# Designing a minibinder for thiamine diphosphokinase

The target is thiamine diphosphokinase from the Microgenomates group.

Target sequence: MTKKIAIVGSGKLSEKFLKGIKQADSIIGVDRGAAWLLSHNIIPHVAVGDFDSVTKKEFQLIEKKVQQVIKQPPYPKYETDMELAVQHALKQNPNQVAIYGATGTRIDHMLGSLYLLEQFLKTSIDARIVDETNEIILVSGRRTLKKVKGYRYVSVLPFTKSAIVTLRGFLYEVDSLTTHQGQTVGISNEIPGIEATIEVHEGIVWVIQSKD

Starting binder sequence: DDDDDFDFSDDDGEGEVTMTLNNDGLEMRRRNISSSGSVSTFVRRFPPSSRRPLTPSERRTTRFRIRADATPEERRRFRRKLRQYARYARRELQ

Backbone model:
Amino acid sequence: MTKKIAIVGSGKLSEKFLKGIKQADSIIGVDRGAAWLLSHNIIPHVAVGDFDSVTKKEFQLIEKKVQQVIKQPPYPKYETDMELAVQHALKQNPNQVAIYGATGTRIDHMLGSLYLLEQFLKTSIDARIVDETNEIILVSGRRTLKKVKGYRYVSVLPFTKSAIVTLRGFLYEVDSLTTHQGQTVGISNEIPGIEATIEVHEGIVWVIQSKD
Amino acid sequence: DDDDDFDFSDDDGEGEVTMTLNNDGLEMRRRNISSSGSVSTFVRRFPPSSRRPLTPSERRTTRFRIRADATPEERRRFRRKLRQYARYARRELQ
């Protein structure tokens, strides 16, 4: 029954994530994310990255404690360290992947991580990016959304150029909403109950549950 | 103005707006059922494009609904979303 993977990146990290990370059956630390985990007495099963941003003491501890270290050269890079972590998680065929530390720093890294959710779409894996105020998934078919406690807003934004969605159980329900990149009509909906459904008839959307 | 045609601020019941975009233009049909059971209907139409017919993928019917227990603030946001979507649909007639 080993089913959950946590990926912990180098972006903004919070002690609020520790409970969710500790519930994972396998933990992948990326760059400074690996060092952060060790500083909180969590030994990741895999550490990935070039490790240029950690101290030599931190890297020595990573090599000593972590059973699998995948070290990349800093240049040339063919994939980001986060992409390699996602690919490693995919090979384990888990039920769930939660990605922490993917936001809150360089926007190009954040966008890259958001796009990496696409690699899970044709799998049965429930993958999400989690930060202090957001939970982010991609949806390409029918999905039941459980309301994240304390998160008032649910936004639906096209990942593909356009998308057509039906939203049920939302505060603003809609049948066959056509939305296009550059349009914001899908922002700040809500789930008034404990769950709702989304059906994506064409395309792919981000679904983001969030709070202020 | 045409934005005022879809003012839901005084509503206290269920609301539904259907927007149909086809070669006859854009039709926006509002139907509300108040808490007392009164039904109101409003229709606004925009003419079709004079340039070309819409492709099958551009023709569509979208139906929005808001719950009877929505607050006035939630109804104002609903109106904003409807106006946004109507503007997007009208651009396809140009």
């Amino acid at each position: 029954m080993t089913k959950k993977i946590a990926i912990v990146g180098s972006g903004k990290l919070s002690e609020k994530f520790l409970k969710g990370i500790k519930q994972a059956d396998s933990i992948i630390g990326v760059d400074r994310g690996a060092a952060w985990l060790l500083s909180h007495n969590i030994i990741p099963h895999v550490a990935v990255g070039d490790f240029d941003s950690v101290t030599k003491k931190e890297f020595q501890l990573i090599e000593k404690k972590v059973q699998q270290v995948i070290k990349q050269p800093p240049y040339p890079k063919y994939e980001t360290d986060m992409e390699l972590a996602v690919q490693h998680a995919l090979k384990q065929n888990p039920n769930q992947v939660a990605i922490y530390g993917a936001t809150g720093t360089r926007i190009d890294h954040m966008l890259g991580s958001l796009y990496l959710l696409e690699q899970f779409l044709k799998t049965s894996i429930d993958a999400r990016i989690v930060d202090e105020t957001n939970e982010i998934i991609l949806v390409s078919g029918r999905r039941t959304l459980k309301k994240v406690k304390g998160y008032r807003y649910v936004s639906v934004l096209p990942f593909t150029k356009s998308a057509i969605v039906t939203l049920r159980g939302f505060l603003y329900e809609v049948d066959s909403l056509t939305t296009h990149q550059g349009q914001t009509v899908g922002i700040s909906n809500e789930i008034p109950g404990i769950e709702a459904t989304i059906e994506v008839h064409e395309g792919i959307v981000w679904v983001i549950q969030s709070k202020d | 103005d045409d934005d005022d045609d879809f003012d839901f601020s005084d509503d206290d019941g269920e609301g539904e707006v259907t927007m149909t975009l086809n070669n006859d233009g854009l039709e926006m049909r509002r139907r509300n059922i108040s808490s007392s059971g009164s039904v109101s209907t409003f229709v606004r139409r925009f003419p079709p494009s004079s340039r070309r017919p819409l492709t099958p993928s551009e023709r569509r019917t979208t139906r929005f609904r808001i719950r009877a227990d929505a607050t006035p603030e939630e109804r104002r946001r609903f109106r904003r979303k409807l106006r946004q979507y109507a503007r997007y649909a009208r651009r396809e007639l140009q």

Every structure and every effect on binding described here is predicted by computation rather than measured.

## Round 1: R65→I

What happens when R65, on the binder's fourth strand, becomes isoleucine? The design is predicted to bind much more weakly than the starting binder, which remains the running best. R65 pairs backbone to backbone with the target's E173 and forms salt bridges with E173 and D175, despite lying near the target's positive R168. Isoleucine cannot pair with those acids, a plausible cause, but the new complex is too uncertain for its contacts to be read.

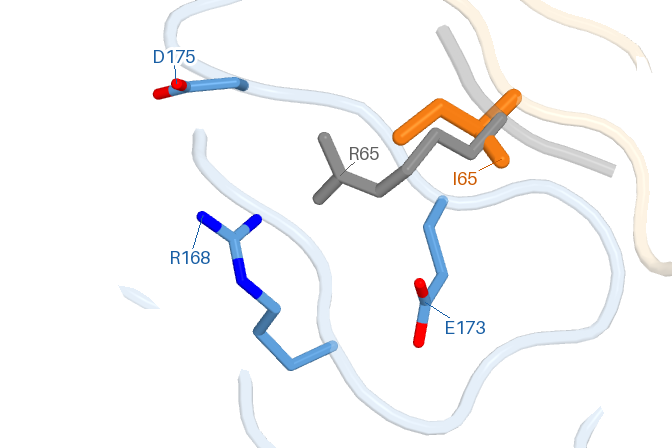
R65→I near the target's R168, E173 and D175, with the old side chain gray, the new one orange and target residues blue. These views use one predicted model apiece and draw its polar contacts as dashes; the text goes by what most predictions agree on, which may be fewer bonds.

## Round 2: R60→Y

Does tyrosine suit position 60, earlier on the same strand? Predicted binding is weaker, and the edit is dropped. Both side chains rest against the target's T178, so the local contact explains little. Farther along, the binder's R65 loses its salt bridge with the target's D175, which may contribute.

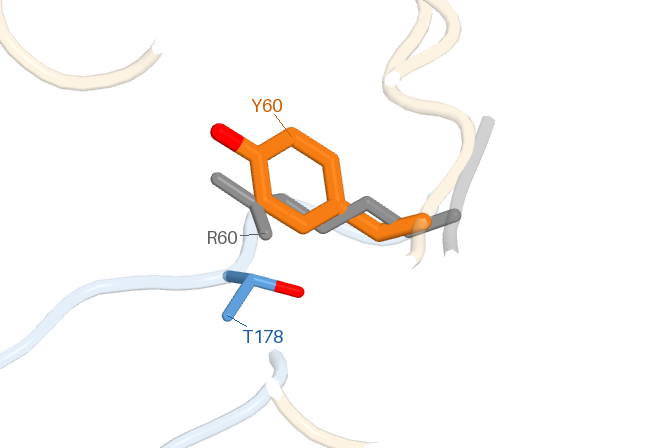
R60→Y beside the target's T178.

## Round 3: Y88→T

How does threonine fare at position 88, in the binder's second helix? This variant is predicted to bind far more weakly and is set aside. Y88 lies against the target's Q183 and V185 and hydrogen-bonds to the backbone of T184, whereas threonine only grazes Q183. The binder's Q84 also loses contact with V185, and its Y85 loses a hydrogen bond to the target's T178 backbone. The short side chain seems unable to support this end of the helix.

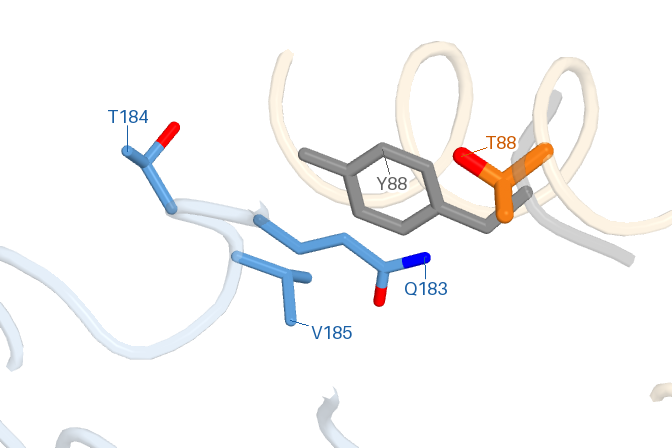
Y88→T with the target's Q183, T184 and V185.

## Round 4: F78→I

What if F78, also in the second helix, becomes isoleucine? Much weaker binding is predicted, so phenylalanine stays. F78 sits against the target's Y172, and isoleucine touches both Y172 and L171. On the binder's strand, however, T62, R63 and I66 lose their packing with the target's S176, D175 and Y172, respectively. Replacing a flat ring with a branched side chain may change how helix and strand sit together.

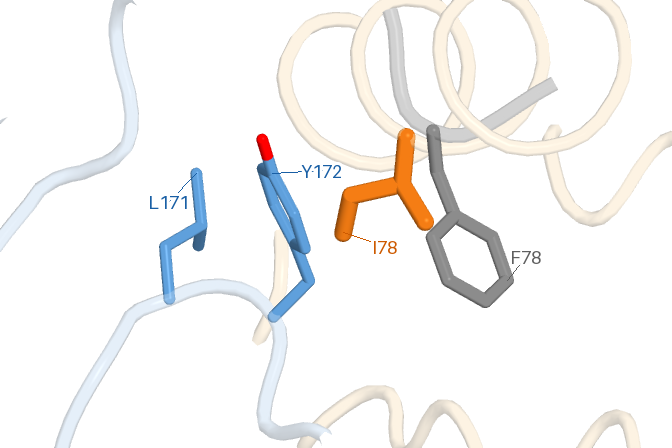
F78→I next to the target's L171 and Y172.

## Round 5: E74→Q

What does glutamine do at position 74, early in the second helix? The design is predicted to bind more tightly and becomes the running best. E74 places a negative charge near the target's E190. Glutamine, similar in size but neutral, hydrogen-bonds to E190 while keeping the contact with the target's L171 and the backbone hydrogen bond to Y172. Turning repulsion into a hydrogen bond is the likely benefit. The binder's R67 also gains contact with L171, and its E73 forms a salt bridge with the target's R152.

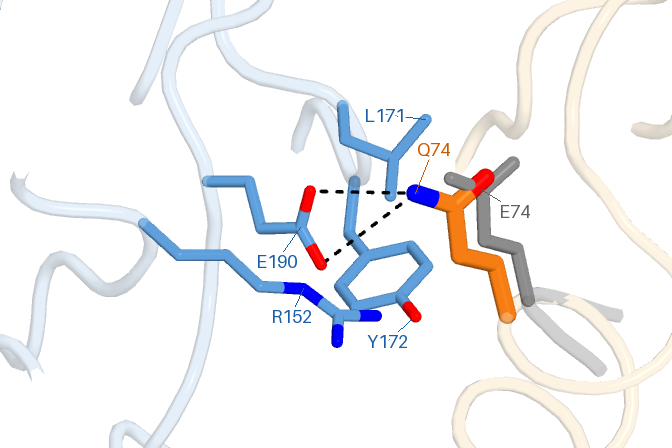
E74→Q among the target's R152, L171, Y172 and E190.

## Round 6: T62→Y

With Q74 carried forward, what follows from tyrosine at strand position 62? The design is predicted to bind much more weakly, and T62 is retained. Threonine hydrogen-bonds to the backbone of the target's S176 and nestles against S176 and L177. Tyrosine touches L177 and T178 but gives up S176, while the binder's Y88 loses its hold on the target's T184 and V185. The ring may be too bulky for this close approach between strands.

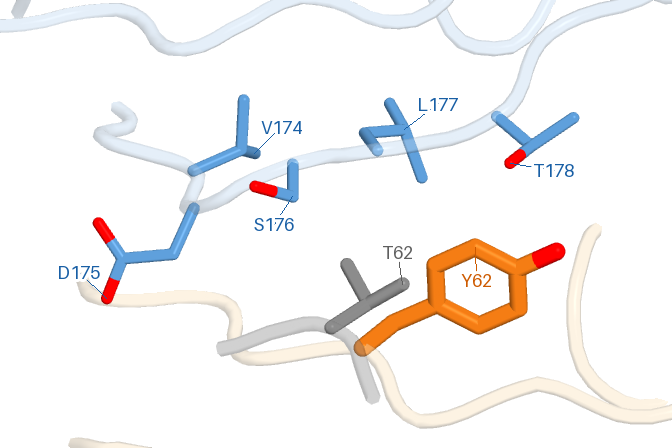
T62→Y along the target's strand from V174 to T178.

## Round 7: F64→Y

How does the binder respond to an added hydroxyl on F64? Predicted binding weakens sharply, and the edit is discarded. Either ring contacts the target's V174 and L177, but with tyrosine the binder's Y85 and Y88 lose their hydrogen bonds to the target backbone at T178 and T184. A polar group may fit poorly in this hydrophobic patch and nudge the helix aside.

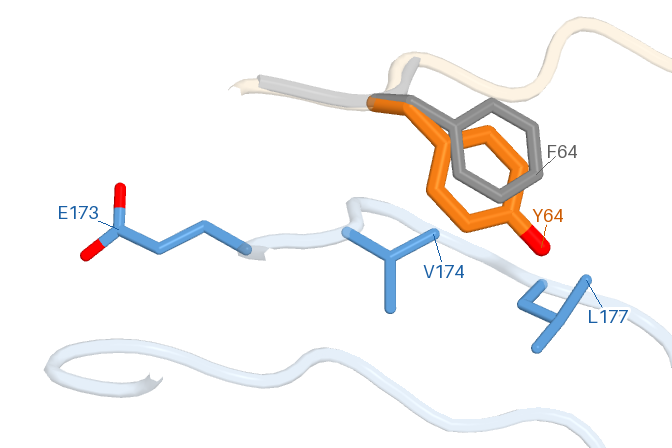
F64→Y near the target's E173, V174 and L177.

## Round 8: R67→P

What about proline at position 67, in the loop after the binder's fourth strand? This design is predicted to bind more tightly and takes over as the running best. Arginine touches the target's L171 and P192, while proline keeps only L171, so the contacts do not explain the gain. Proline restricts the backbone and may help hold the loop in a suitable shape.

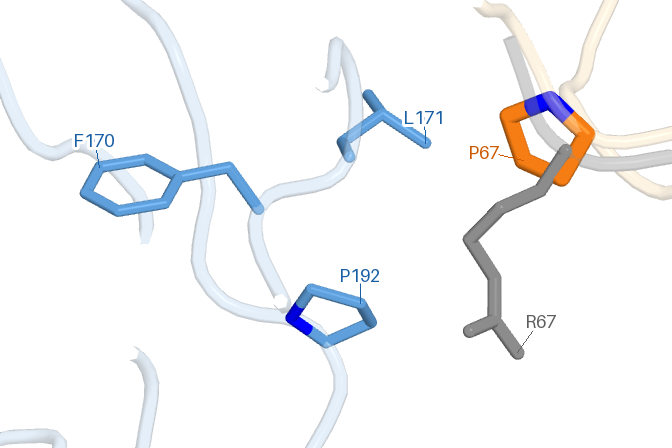
R67→P beside the target's F170, L171 and P192.

## Round 9: D3→V

With P67 and Q74 in place, what does valine do at position 3, in the binder's first helix? Predicted binding is about the same, and the running best stands. Neither side chain makes a lasting contact with the target, which probably explains why removing the charge matters so little.

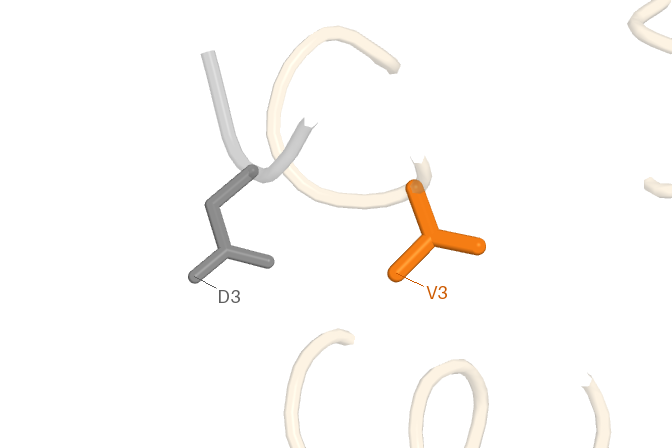
D3→V, with the old binder overlaid on the new pose and no target residue near enough to draw.

## Round 10: S49→Q

Does glutamine at the binder's loop position 49 change anything? The design is predicted to bind about as tightly as before, so S49 stays. The longer polar side chain, like serine, finds no consistent partner on the target.

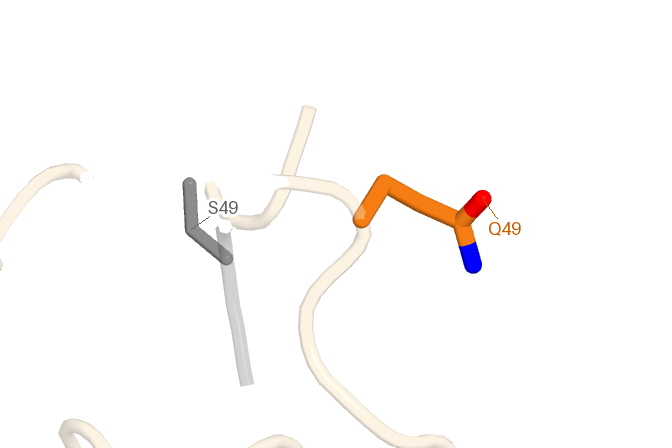
S49→Q, with the old binder superimposed on the new pose and no target residue close enough to show.

## Round 11: R77→K

How does lysine compare with R77 in the second helix? The variant is predicted to bind more weakly and is not kept. R77 lies against the target's Y172, hydrogen-bonds to it and to the S188 backbone, and forms a salt bridge with E190. Lysine loses all of these yet remains near the target's positive R152. Charge alone appears insufficient, since arginine's broad, flat tip can serve several partners at once.

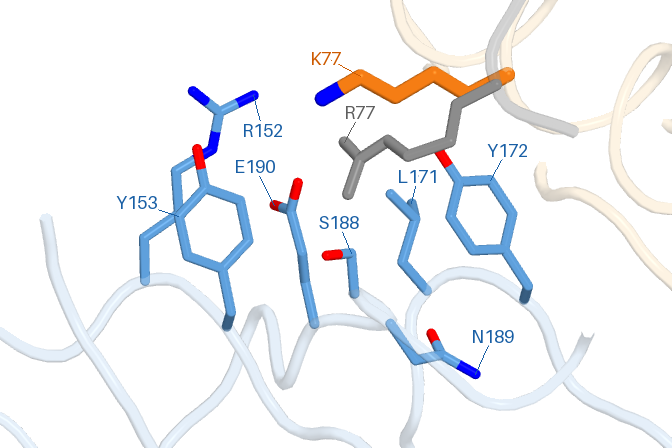
R77→K amid the target's R152, Y172, S188 and E190.

## Round 12: R91→E

What comes of reversing the charge at binder position 91, late in the second helix? Predicted binding is essentially unchanged, and the running best keeps R91. Neither arginine nor glutamate engages the target persistently, so the sign of this charge seems to matter little.

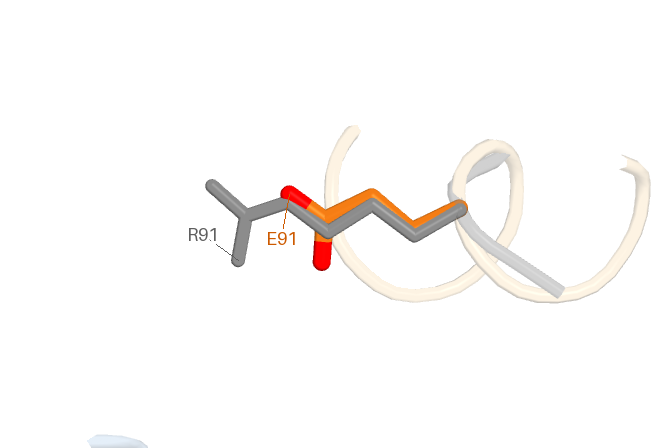
R91→E, with no target residue within drawing range.

## Round 13: R65→G

What happens if binder position 65 has no side chain? Far weaker binding is predicted, and arginine remains. Glycine keeps the backbone pairing with the target's E173 and ends the charge conflict with R168, but the salt bridge with E173 disappears. The binder's Y88 also slips off the target's V185. Together with the isoleucine result, this suggests that arginine's charge pairing matters, though glycine's flexibility may also loosen the strand.

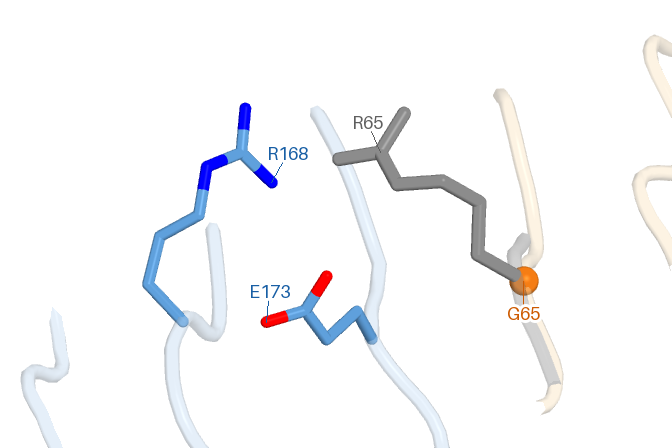
R65→G near the target's R168 and E173.

## Round 14: F78→L

How does leucine do at binder position 78? It is predicted to bind more weakly than the running best, so F78 stays. Leucine still touches the target's Y172, and the binder's R65 shifts against the target's E173 and away from R168. As with isoleucine at position 78, though, the binder's I66 loses contact with Y172. The aromatic ring may organize the packing around Y172 in a way neither aliphatic side chain matches.

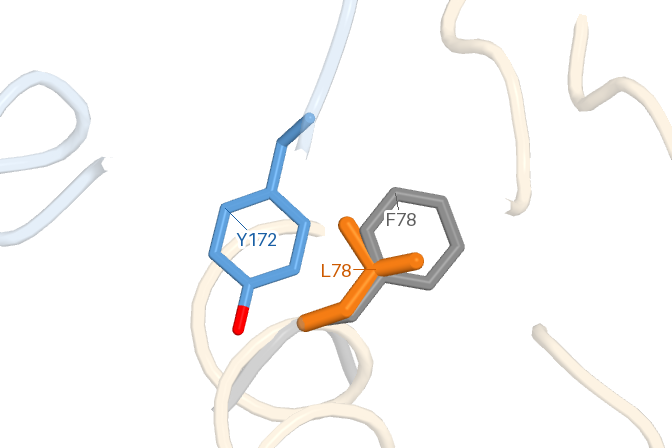
F78→L beside the target's Y172.

## Round 15: E73→W

What is the effect of tryptophan at position 73, near the start of the second helix? The design is predicted to bind more weakly, and the edit is left behind. E73 forms a salt bridge with the target's R152, although it also lies near the negative E190. Tryptophan makes no lasting target contact, suggesting that the salt bridge is worth more than the repulsion costs.

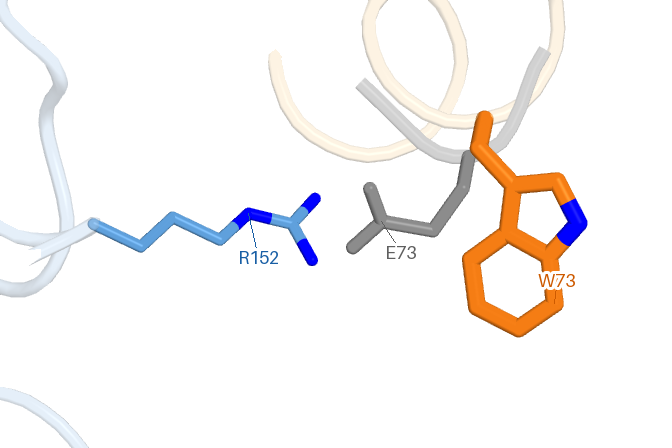
E73→W near the target's R152.

## Round 16: R77→Y

How does tyrosine fare at binder position 77? Predicted binding is much weaker, so the running best is unchanged. Tyrosine lies against the target's Y172 and S188 and hydrogen-bonds to the I187 backbone, but arginine's hydrogen bonds and E190 salt bridge are gone. Its binder neighbors change too: E73 parts from the target's R152, Q74 from E190, and K81 from Y172, though K81 gains a hydrogen bond to the T184 backbone. The ring appears to disrupt the surrounding polar network.

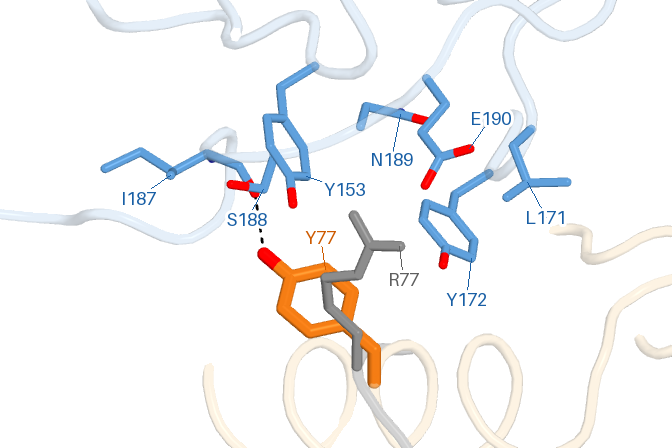
R77→Y among the target's Y172, I187, S188 and E190.

## Round 17: R77→M

What does methionine offer at the same position? This variant is predicted to bind more weakly, and R77 is retained. Methionine preserves the packing with the target's Y172 and puts no charge near R152, but it loses the hydrogen bonds and the salt bridge with E190. Lysine supplies charge and methionine supplies packing, yet the site seems to need both, along with arginine's hydrogen bonding.

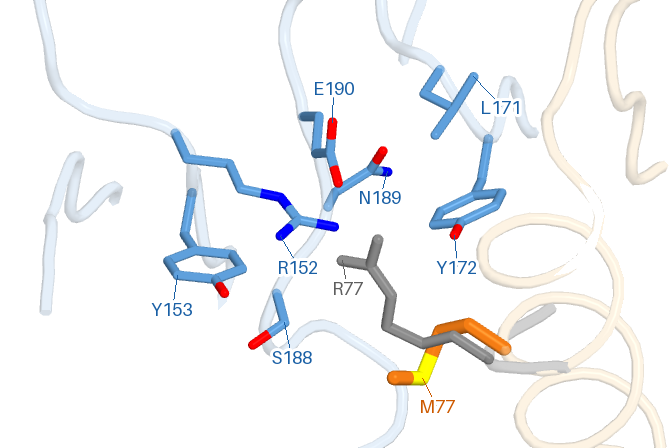
R77→M with the target's R152, Y172, S188 and E190.

## Round 18: Y88→R

How does arginine compare with the binder's Y88? Weaker binding is predicted, and tyrosine stays. Arginine reaches the target's Q183 but loses the contact with V185 and the hydrogen bond to the T184 backbone. Threonine also lacks both, which suggests that the position benefits from a ring tipped with a hydroxyl.

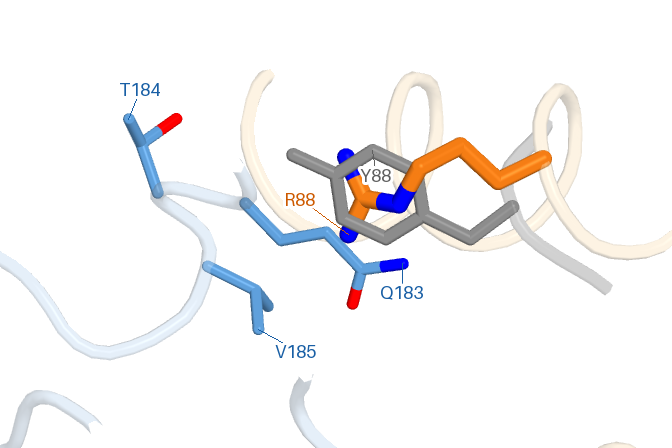
Y88→R beside the target's Q183, T184 and V185.

## The resulting design

The best design overall carries R67→P/E74→Q. It is predicted to bind more tightly than the starting binder, and its interface is modelled with confidence.

Final binder sequence: DDDDDFDFSDDDGEGEVTMTLNNDGLEMRRRNISSSGSVSTFVRRFPPSSRRPLTPSERRTTRFRIPADATPEQRRRFRRKLRQYARYARRELQ

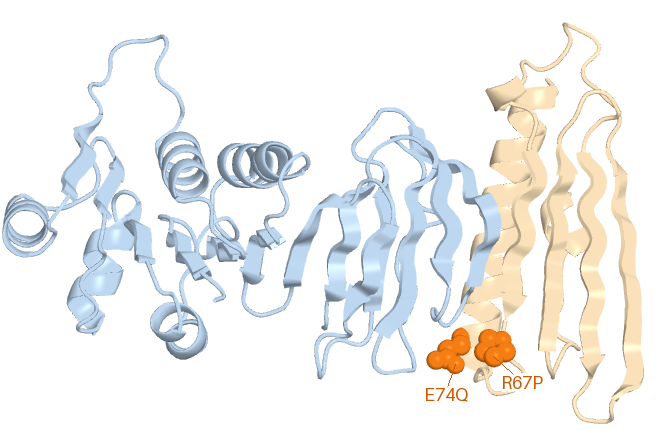
The whole final complex, with the target pale blue, the binder pale orange and the side chains that differ from the start as orange spheres.

## What this target wants from a binder

The predictions favor a binder strand paired with the target's strand around E173 to L177. On the binder, they favor a small hydrogen-bonding threonine at 62, a hydrophobic phenylalanine at 64 against the target's V174 and L177, and arginine at 65 opposite E173. Arginine is preferred to tyrosine at 60, and proline to arginine at 67, though the contacts explain these choices less well.

Along the binder's second helix, the predictions favor an aromatic F78 against the target's Y172 and an R77 that combines packing, hydrogen bonds and charge pairing. A neutral Q74 suits the target's E190, and an acidic E73 suits its R152. Farther along, Y88 covers the target's Q183 and V185 and bonds to the T184 backbone. The binder's R63, I66, K81, Q84 and Y85 also contact the target, but their preferences are untested.

The predictions argue against a negative charge at binder position 74, large rings at 62, 73 or 77, a hydroxyl on the ring at 64, and giving up the arginines at 65 and 77 or the rings at 78 and 88. The edits tried away from the interface, at 3, 49 and 91, leave predicted binding about the same.